# Substitutions in a nanobody modelled against an HTH DNA-binding domain-containing protein

The surface covered by the starting nanobody comprised β-strands, their neighbouring loops and part of a helix near the N-terminus of the target, a helix-turn-helix (HTH) DNA-binding domain-containing protein. All structures and outcomes described here were computed, and none was measured experimentally.

Target sequence: MTNNNADNFYIERAKWLDYVHARRDFTHAEFRVAYFIVSKINPTDDCMWYSVKRIAKETPASLATVEKTIAKLDACRLILIGKRKIGRQTLDTYAFRMPLDAEDQAFKAEKKKRKKTGGRKRRVSKSEIRRVSKNET

Starting nanobody: QVKLEESGGGLVQAGRSLRLSCAASEHLSSFNFMGWFRQAPGKERESVAVISRNEYVISYADSVKGRFTISRDNAKKTLYLQMNSLKPEDTAVYYCAASRSSGKRFDSWGQGTQVTVSS

Structure prediction before any mutation:
């Protein structure tokens, strides 16, 4: 079977956007920043490297909001932040990433616990963390 | 199905270095991403380092930045993890993984190699 990476790329990007859109812990501005970042990723490079300043210029978000959003996406395991040298400069690169199943399950479990406790934040204990399933199927 | 086989694990004193290797059964260009993951006893598997096919994305977990280096050798079909300044907290089974998709869904995994760092 021949490689159709471009088609898979757009399907995966759409799944990523749906996932981020469904999360209630991103503000409208943060989602527009997330959208902009992945909209600039193409299947050939599989990342983008716009400066934070340029991202802020292209979105309704302040520089501080862009920086916070990028850190938040990274903490949620939704982007990979790398570095690439271009000429004499080292630039941050951004690629989109879906969380591992265990990471996603931990997020969903924490969300359910917050709803049950009326929104009170609770630390996740080791006994509440789900084991990552190996992909043997 | 691709085979990924890790080697280079073992017991090492804190502060020392170790190099992990992952031999692939096909050319590394077949994967959009490859990476190293680890799982300590009683913990969830976590990403350690990821590298894209074109190497434009090279990403590290915060806990290993500046100490670990991911690299690859296409001619040898081998992915490497150079682990310097090892700490007891780095003790885990280390897995090589690969993804054919841009969504970074890692669907090919090695069996793992144990790294134990003694104080």
């Amino acid at each position: 079977m021949t490689n159709n990476n471009a088609d898979n790329f757009y399907i995966e990007r759409a799944k990523w956007l749906d996932y981020v859109h469904a999360r209630r812990d991103f503000t409208h501005a943060e989602f527009r920043v997330a959208y902009f970042i992945v909209s600039k990723i193409n299947p050939t490079d599989d990342c983008m490297w716009y400066s934070v300043k340029r991202i802020a210029k292209e979105t309704p978000a302040s520089l501080a909001t862009v920086e916070k959003t990028i850190a938040k996406l990274d903490a949620c395991r939704l982007i990979l932040i790398g570095k690439r040298k271009i000429g004499r400069q080292t630039l941050d690169t951004y690629a989109f990433r879906m969380p591992l199943d265990a990471e996603d399950q931990a997020f969903k479990a924490e969300k359910k616990k917050r709803k049950k406790t009326g929104g009170r934040k609770r630390r996740v204990s080791k006994s509440e963390i789900r084991r990552v399933s190996k992909n043997e199927t | 199905q691709v085979k990924l086989e890790e080697s280079g694990g073992g017991l090492v004193q804190a502060g020392r270095s170790l190099r992990l290797s992952c031999a692939a059964s096909e050319h590394l260009s077949s994967f959009n991403f490859m990476g190293w993951f680890r799982q300590a006893p009683g913990k969830e598997r976590e990403s350690v380092a990821v590298i894209s096919r074109n190497e434009y994305v090279i990403s590290y977990a915060d806990s290993v930045k500046g100490r670990f280096t991911i690299s690859r050798d296409n001619a040898k079909k081998t992915l490497y993890l150079q682990m310097n300044s090892l700490k007891p907290e780095d003790t885990a089974v280390y897995y090589c993984a690969a993804s054919r998709s841009s969504g970074k869904r890692f669907d090919s995994w090695g069996q793992g190699t144990q790294v134990t760092v003694s104080s």

Residues are numbered sequentially along each chain, without an antibody numbering scheme. Each variant was compared with the current lead, initially the starting nanobody.

## 1. S59Y

S59Y, in CDR2, gave a poorer predicted binder and was not kept. The binder's serine had rested against target L80 and hydrogen-bonded to the backbone of target I81. Tyrosine cannot place its hydroxyl in the same spot, but the variant could not be positioned reliably on the target, so the cause remained unclear.

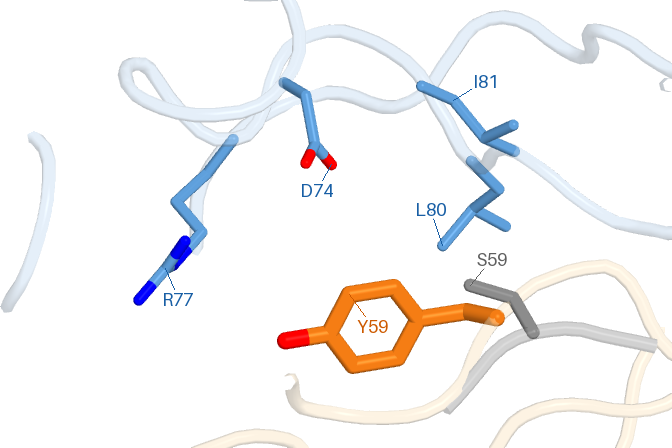
S59Y laid onto the earlier pose near target D74, R77, L80 and I81, with the old side chain gray, the new one orange and target residues blue. Dashes in these pictures mark polar contacts in a single prediction; a bond that most other predictions lack is treated as absent in the text.

## 2. N32E

Predicted binding was weaker with N32E in CDR1, and the starting nanobody remained the lead. The asparagine had only grazed target N5 and D46. No dependable pose emerged for the variant, although a new negative charge beside the acidic D46 would plausibly be repelled.

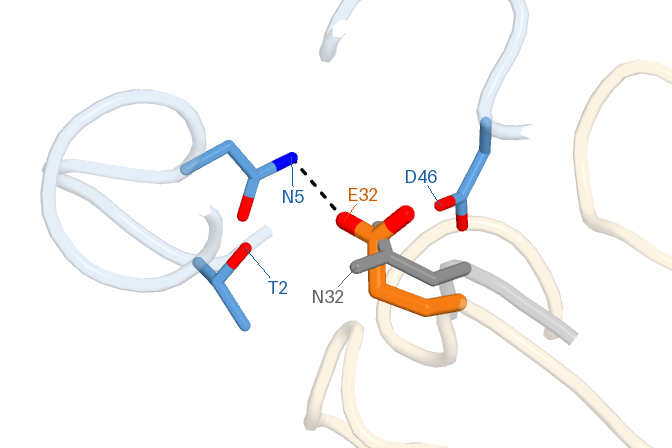
N32E with target T2, N5 and D46.

## 3. N32I

N32I, at the same CDR1 position, produced a much better predicted binder and became the current lead. Like asparagine, isoleucine made only marginal contact with target N5 and D46, but the nanobody settled into a different pose. Binder F33 exchanged its contact with target D46 for one with A95, binder R105 formed a salt bridge with target D101, and binder K104 left target L80. The benefit therefore seemed indirect, perhaps because the uncharged, β-branched side chain favored a different seating of the loop.

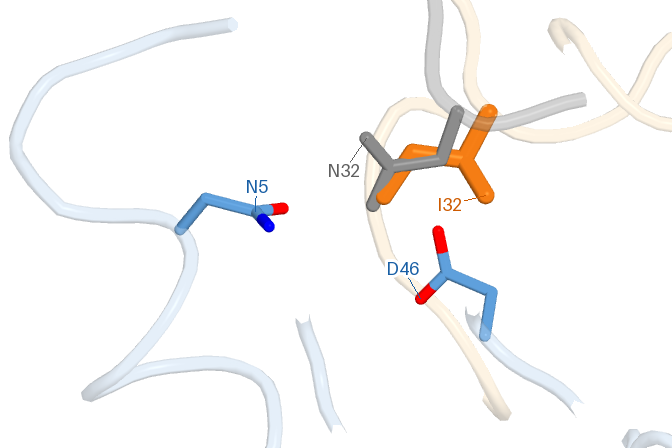
N32I with target N5 and D46.

## 4. V50K

With V50K in CDR2, predicted binding became much weaker, and the substitution was discarded. The binder's valine had lain against the hydrophobic target residue L80. The variant could not be placed with confidence; a likely explanation is that a long, charged lysine was ill suited to this nonpolar contact.

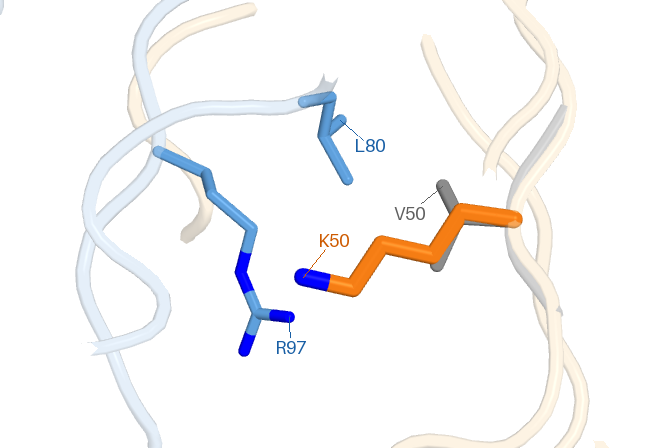
V50K laid onto the earlier pose, with target L80 and R97.

## 5. R100K

R100K in CDR3 left predicted binding essentially unchanged, so the lead kept its arginine. Both side chains merely brushed target N5. An exchange that preserved positive charge at the rim of the interface evidently altered little.

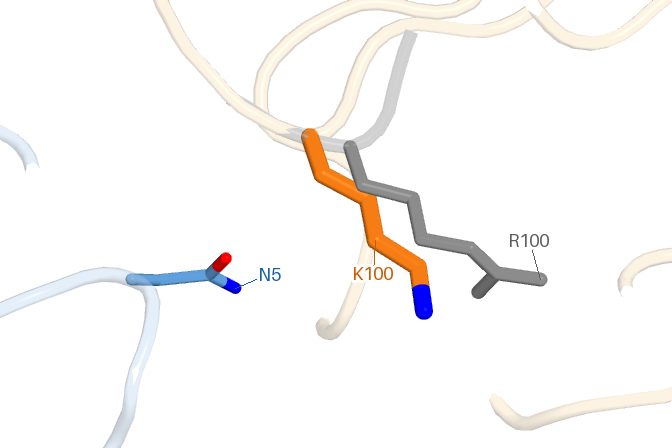
R100K with target N5.

## 6. R105L

The CDR3 variant R105L was a poorer predicted binder and was set aside. The binder's arginine had contacted target M98, hydrogen-bonded to the backbone of target P99 and paired with target D101. Leucine offered only packing against target R97, which apparently did not compensate for the lost polar interactions.

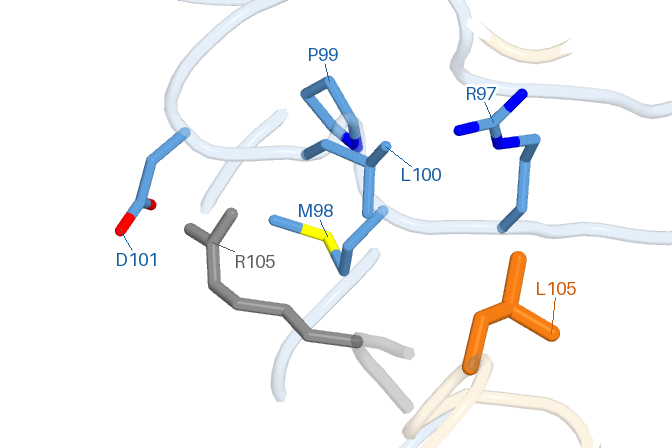
R105L with target R97, M98, P99, L100 and D101.

## 7. S102L

S102L in CDR3 greatly weakened predicted binding and was not carried forward. The small serine had nestled against target F9 and F96. Although leucine is chemically compatible with aromatic neighbours, the variant had no credible pose, suggesting that there was too little room for it.

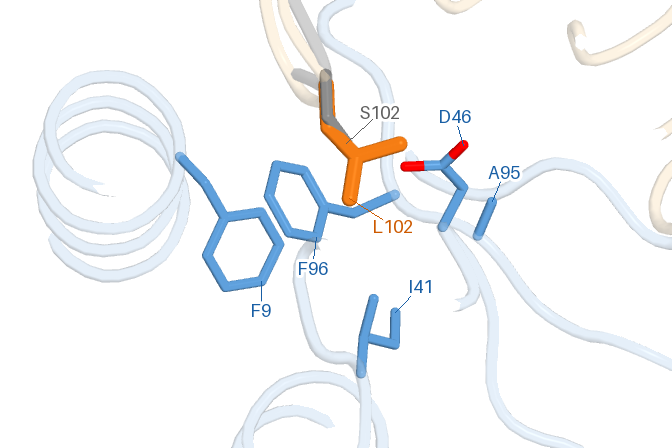
S102L with target F9, I41, D46, A95 and F96.

## 8. V57L

Predicted binding was stronger with V57L in CDR2, and this variant became the current lead. Valine had contacted target C47 and L80. Leucine retained both and also reached G82, T93, Y94 and A95 on the target's strands, while neighbouring binder Y56 moved from target C47 to W49. The longer aliphatic side chain appeared to fill a surface that valine had only partly covered.

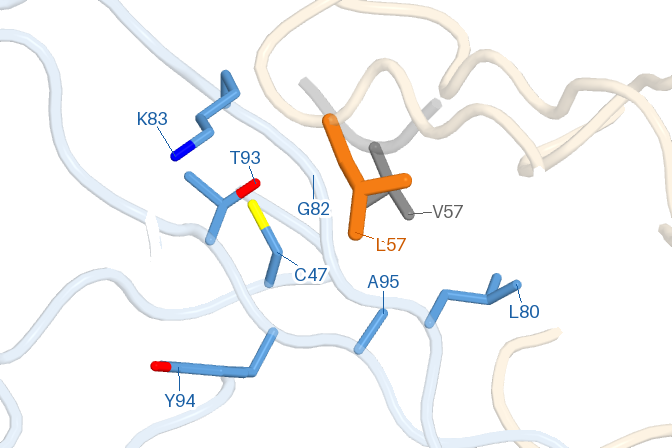
V57L with target C47, L80, G82, K83, T93, Y94 and A95.

## 9. I58R

I58R, also in CDR2, yielded a much poorer predicted binder and was dropped. The backbone of binder I58 had hydrogen-bonded to that of target K83. With arginine, this bond was absent and only faint contact with target I81, G82 and K83 remained. Isoleucine favors an extended conformation and may have held the backbone in position for pairing.

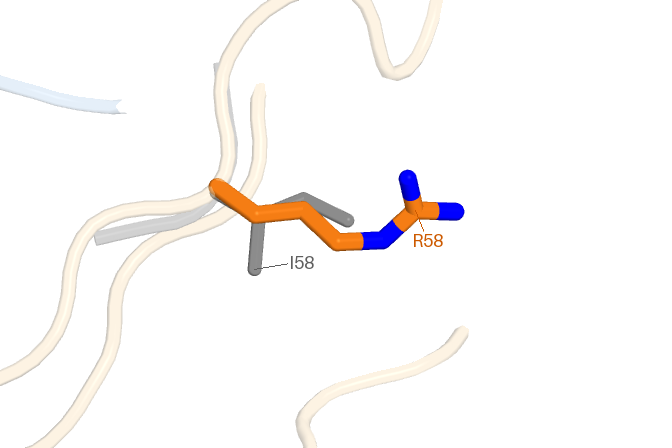
I58R, with no target residue close enough to be drawn.

## 10. F33M

The CDR1 substitution F33M weakened predicted binding, and the lead was retained. Phenylalanine had spanned target L80 and A95, whereas methionine reached only L80. Binder K104 moved from target E12 to R97 and took up a salt bridge with target D46, which binder R53 lost. Binder S102 also parted from target F96. The flexible chain seemed a poor replacement for a broad, rigid ring.

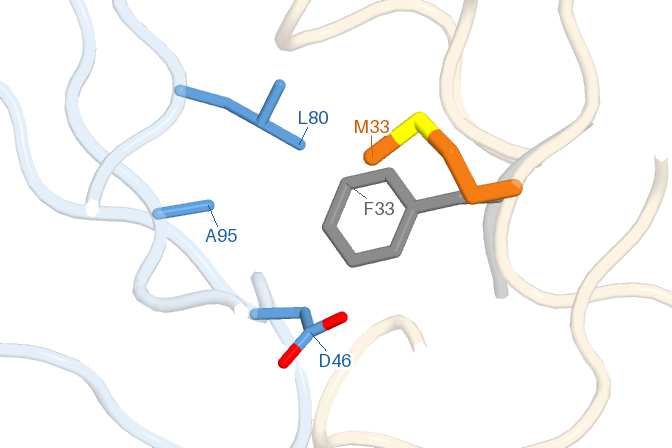
F33M with target D46, L80 and A95.

## 11. N54Q

N54Q in CDR2 made a poorer predicted binder and was not adopted. The asparagine had hydrogen-bonded to the backbone of target D45, but glutamine only skimmed target T44. Binder Y56 also lost its hydrogen bond to target R84, and binder K104 its contact with target E12. Since both side chains end in an amide, the extra methylene probably spoiled the bonding geometry.

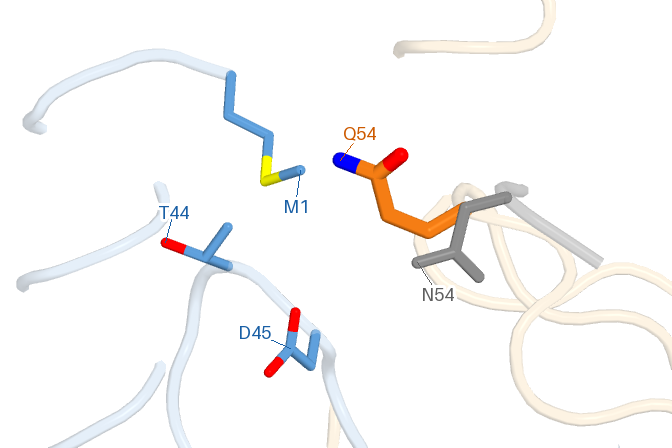
N54Q with target M1, T44 and D45.

## 12. F33L

Predicted binding was weaker for F33L in CDR1, so phenylalanine stayed. Leucine, like methionine, kept the contact with target L80 but missed A95. Binder L57 additionally lost target G82, and binder S102 lost target F96. Taken together, the replacements suggested that this position needed the shape and reach of the ring as well as hydrophobicity.

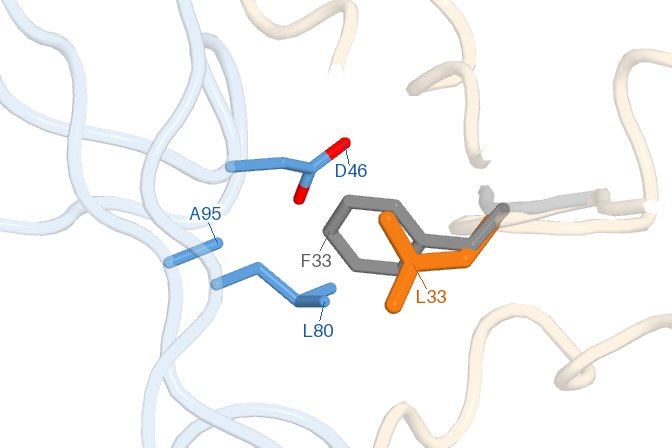
F33L with target D46, L80 and A95.

## 13. I58Q

I58Q in CDR2 led to much weaker predicted binding and was discarded. The backbone hydrogen bond to target K83 again disappeared, leaving slight contact with target G82 and K83. Because neutral glutamine had the same effect as arginine, loss of the hydrophobic, β-branched isoleucine was a likelier cause than added charge.

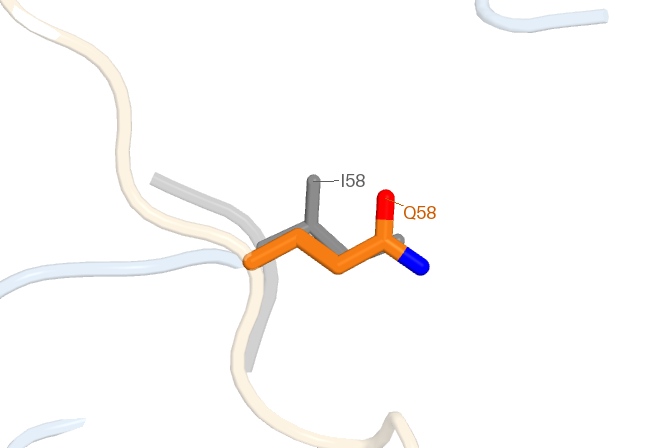
I58Q, with no target residue near enough to be shown.

## 14. K104A

The CDR3 variant K104A was a much better predicted binder and became the current lead. Lysine had leaned on target E12, whereas alanine sat against target R97 in a shifted pose. The side chain of binder S101 and the backbone of binder S102 now hydrogen-bonded to target E12, and binder G103 paired with the backbone of target M98. Binder framework residues F37 and W109 released target L100. Removing the long side chain probably let CDR3 seat more closely, with the new hydrogen bonds outweighing the lost packing.

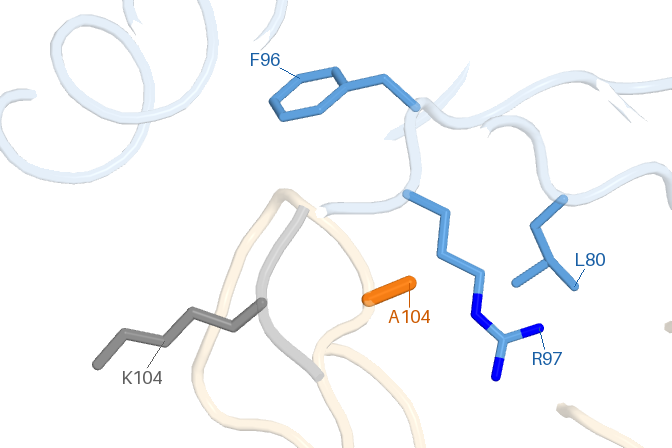
K104A, with the old binder laid onto the new pose, and target L80, F96 and R97.

## 15. F106H

Predicted binding was much weaker after F106H in CDR3, and the lead was unchanged. Neither residue contacted the target consistently, yet the pose moved. Binder F37 and W109 returned to target L100, while binder L57 lost target T93 and binder S101 lost its hydrogen bond to target E12. Direct contacts at the substituted position did not explain the result; phenylalanine may have supported CDR3 from within the nanobody.

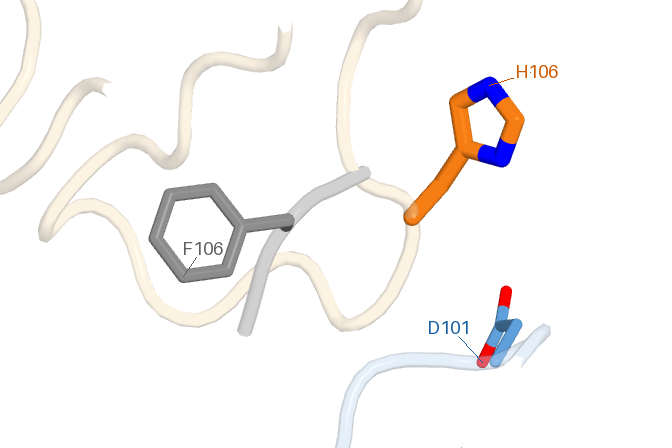
F106H, with the old binder laid onto the new pose, and target D101.

## 16. S59F

S59F in CDR2 made no appreciable difference to predicted binding, and serine was retained. The hydrogen bond to the backbone of target I81 gave way to packing against target L80, apparently an even trade. An aromatic ring could thus be accommodated here. The poorer prediction for S59Y might have reflected its hydroxyl or the earlier design in which it was made.

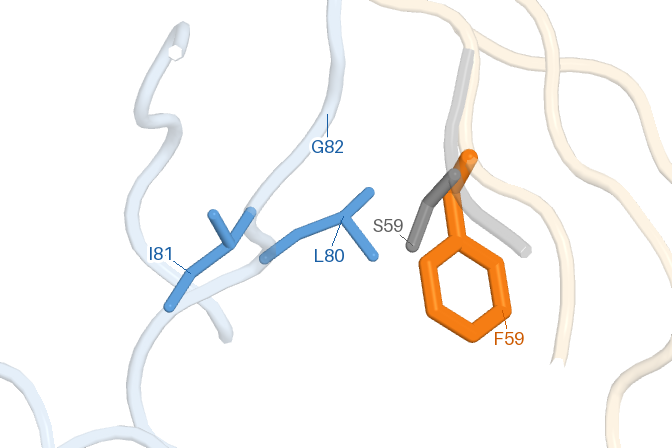
S59F with target L80, I81 and G82.

## 17. R105D

R105D in CDR3 resulted in a poorer predicted binder and was not kept. In the current lead, the binder's arginine formed a salt bridge with target E12. Aspartate made no lasting contact, and the pose shifted. As with R105L, the likely cause was the loss of a positive partner for nearby acidic target residues.

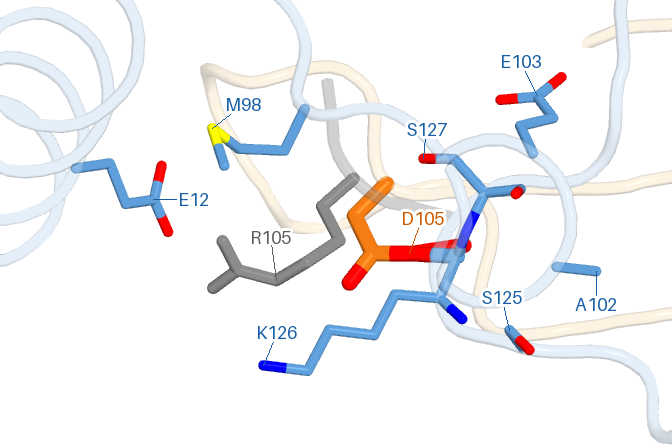
R105D with target E12, M98, A102, E103, S125, K126 and S127.

## The best design

The best design carried N32I, V57L and K104A. It was a much better predicted binder than the starting nanobody, and its interface was modelled with confidence.

Final nanobody: QVKLEESGGGLVQAGRSLRLSCAASEHLSSFIFMGWFRQAPGKERESVAVISRNEYLISYADSVKGRFTISRDNAKKTLYLQMNSLKPEDTAVYYCAASRSSGARFDSWGQGTQVTVSS

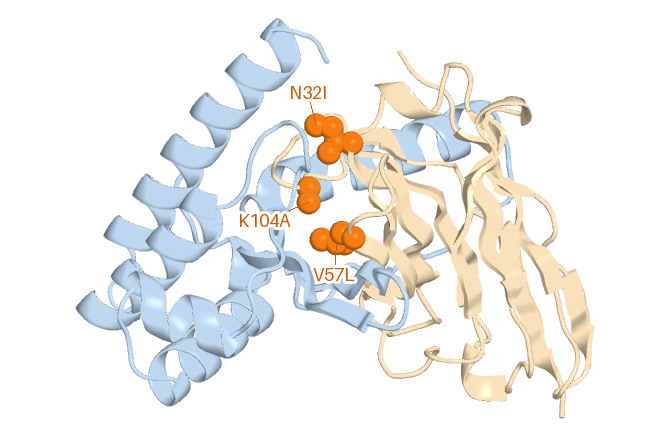
The whole final complex, with the target pale blue, the binder pale orange and side chains that differ from the start as orange spheres.

## What the predictions favored at this target

On the target's strands, the predictions favored close hydrophobic packing: phenylalanine at binder position 33 across target L80 and A95, and leucine at 57 between target C47, L80, G82, T93 and Y94. Isoleucine at binder 58 appeared to sustain backbone pairing with target K83, while binder 59 accepted serine or phenylalanine.

At the target's acidic loop, the preferred design placed binder N54 against the backbone of D45, binder R53 in a salt bridge with D46, and uncharged binder I32 beside D46. Binder Y56 covered target D45, W49 and R84, although neither it nor R53 was varied.

In CDR3, the predictions favored small residues at binder 102 and 104, in a loop that hydrogen-bonded to target E12 and M98. They also favored arginine at binder 105, paired with target E12, and phenylalanine at 106, probably as internal support. They disfavored negative charge at binder 32 or 105, lysine at 50, long polar residues at 58, a longer amide at 54, added bulk at 102, and replacement of the phenylalanine at 33 or 106.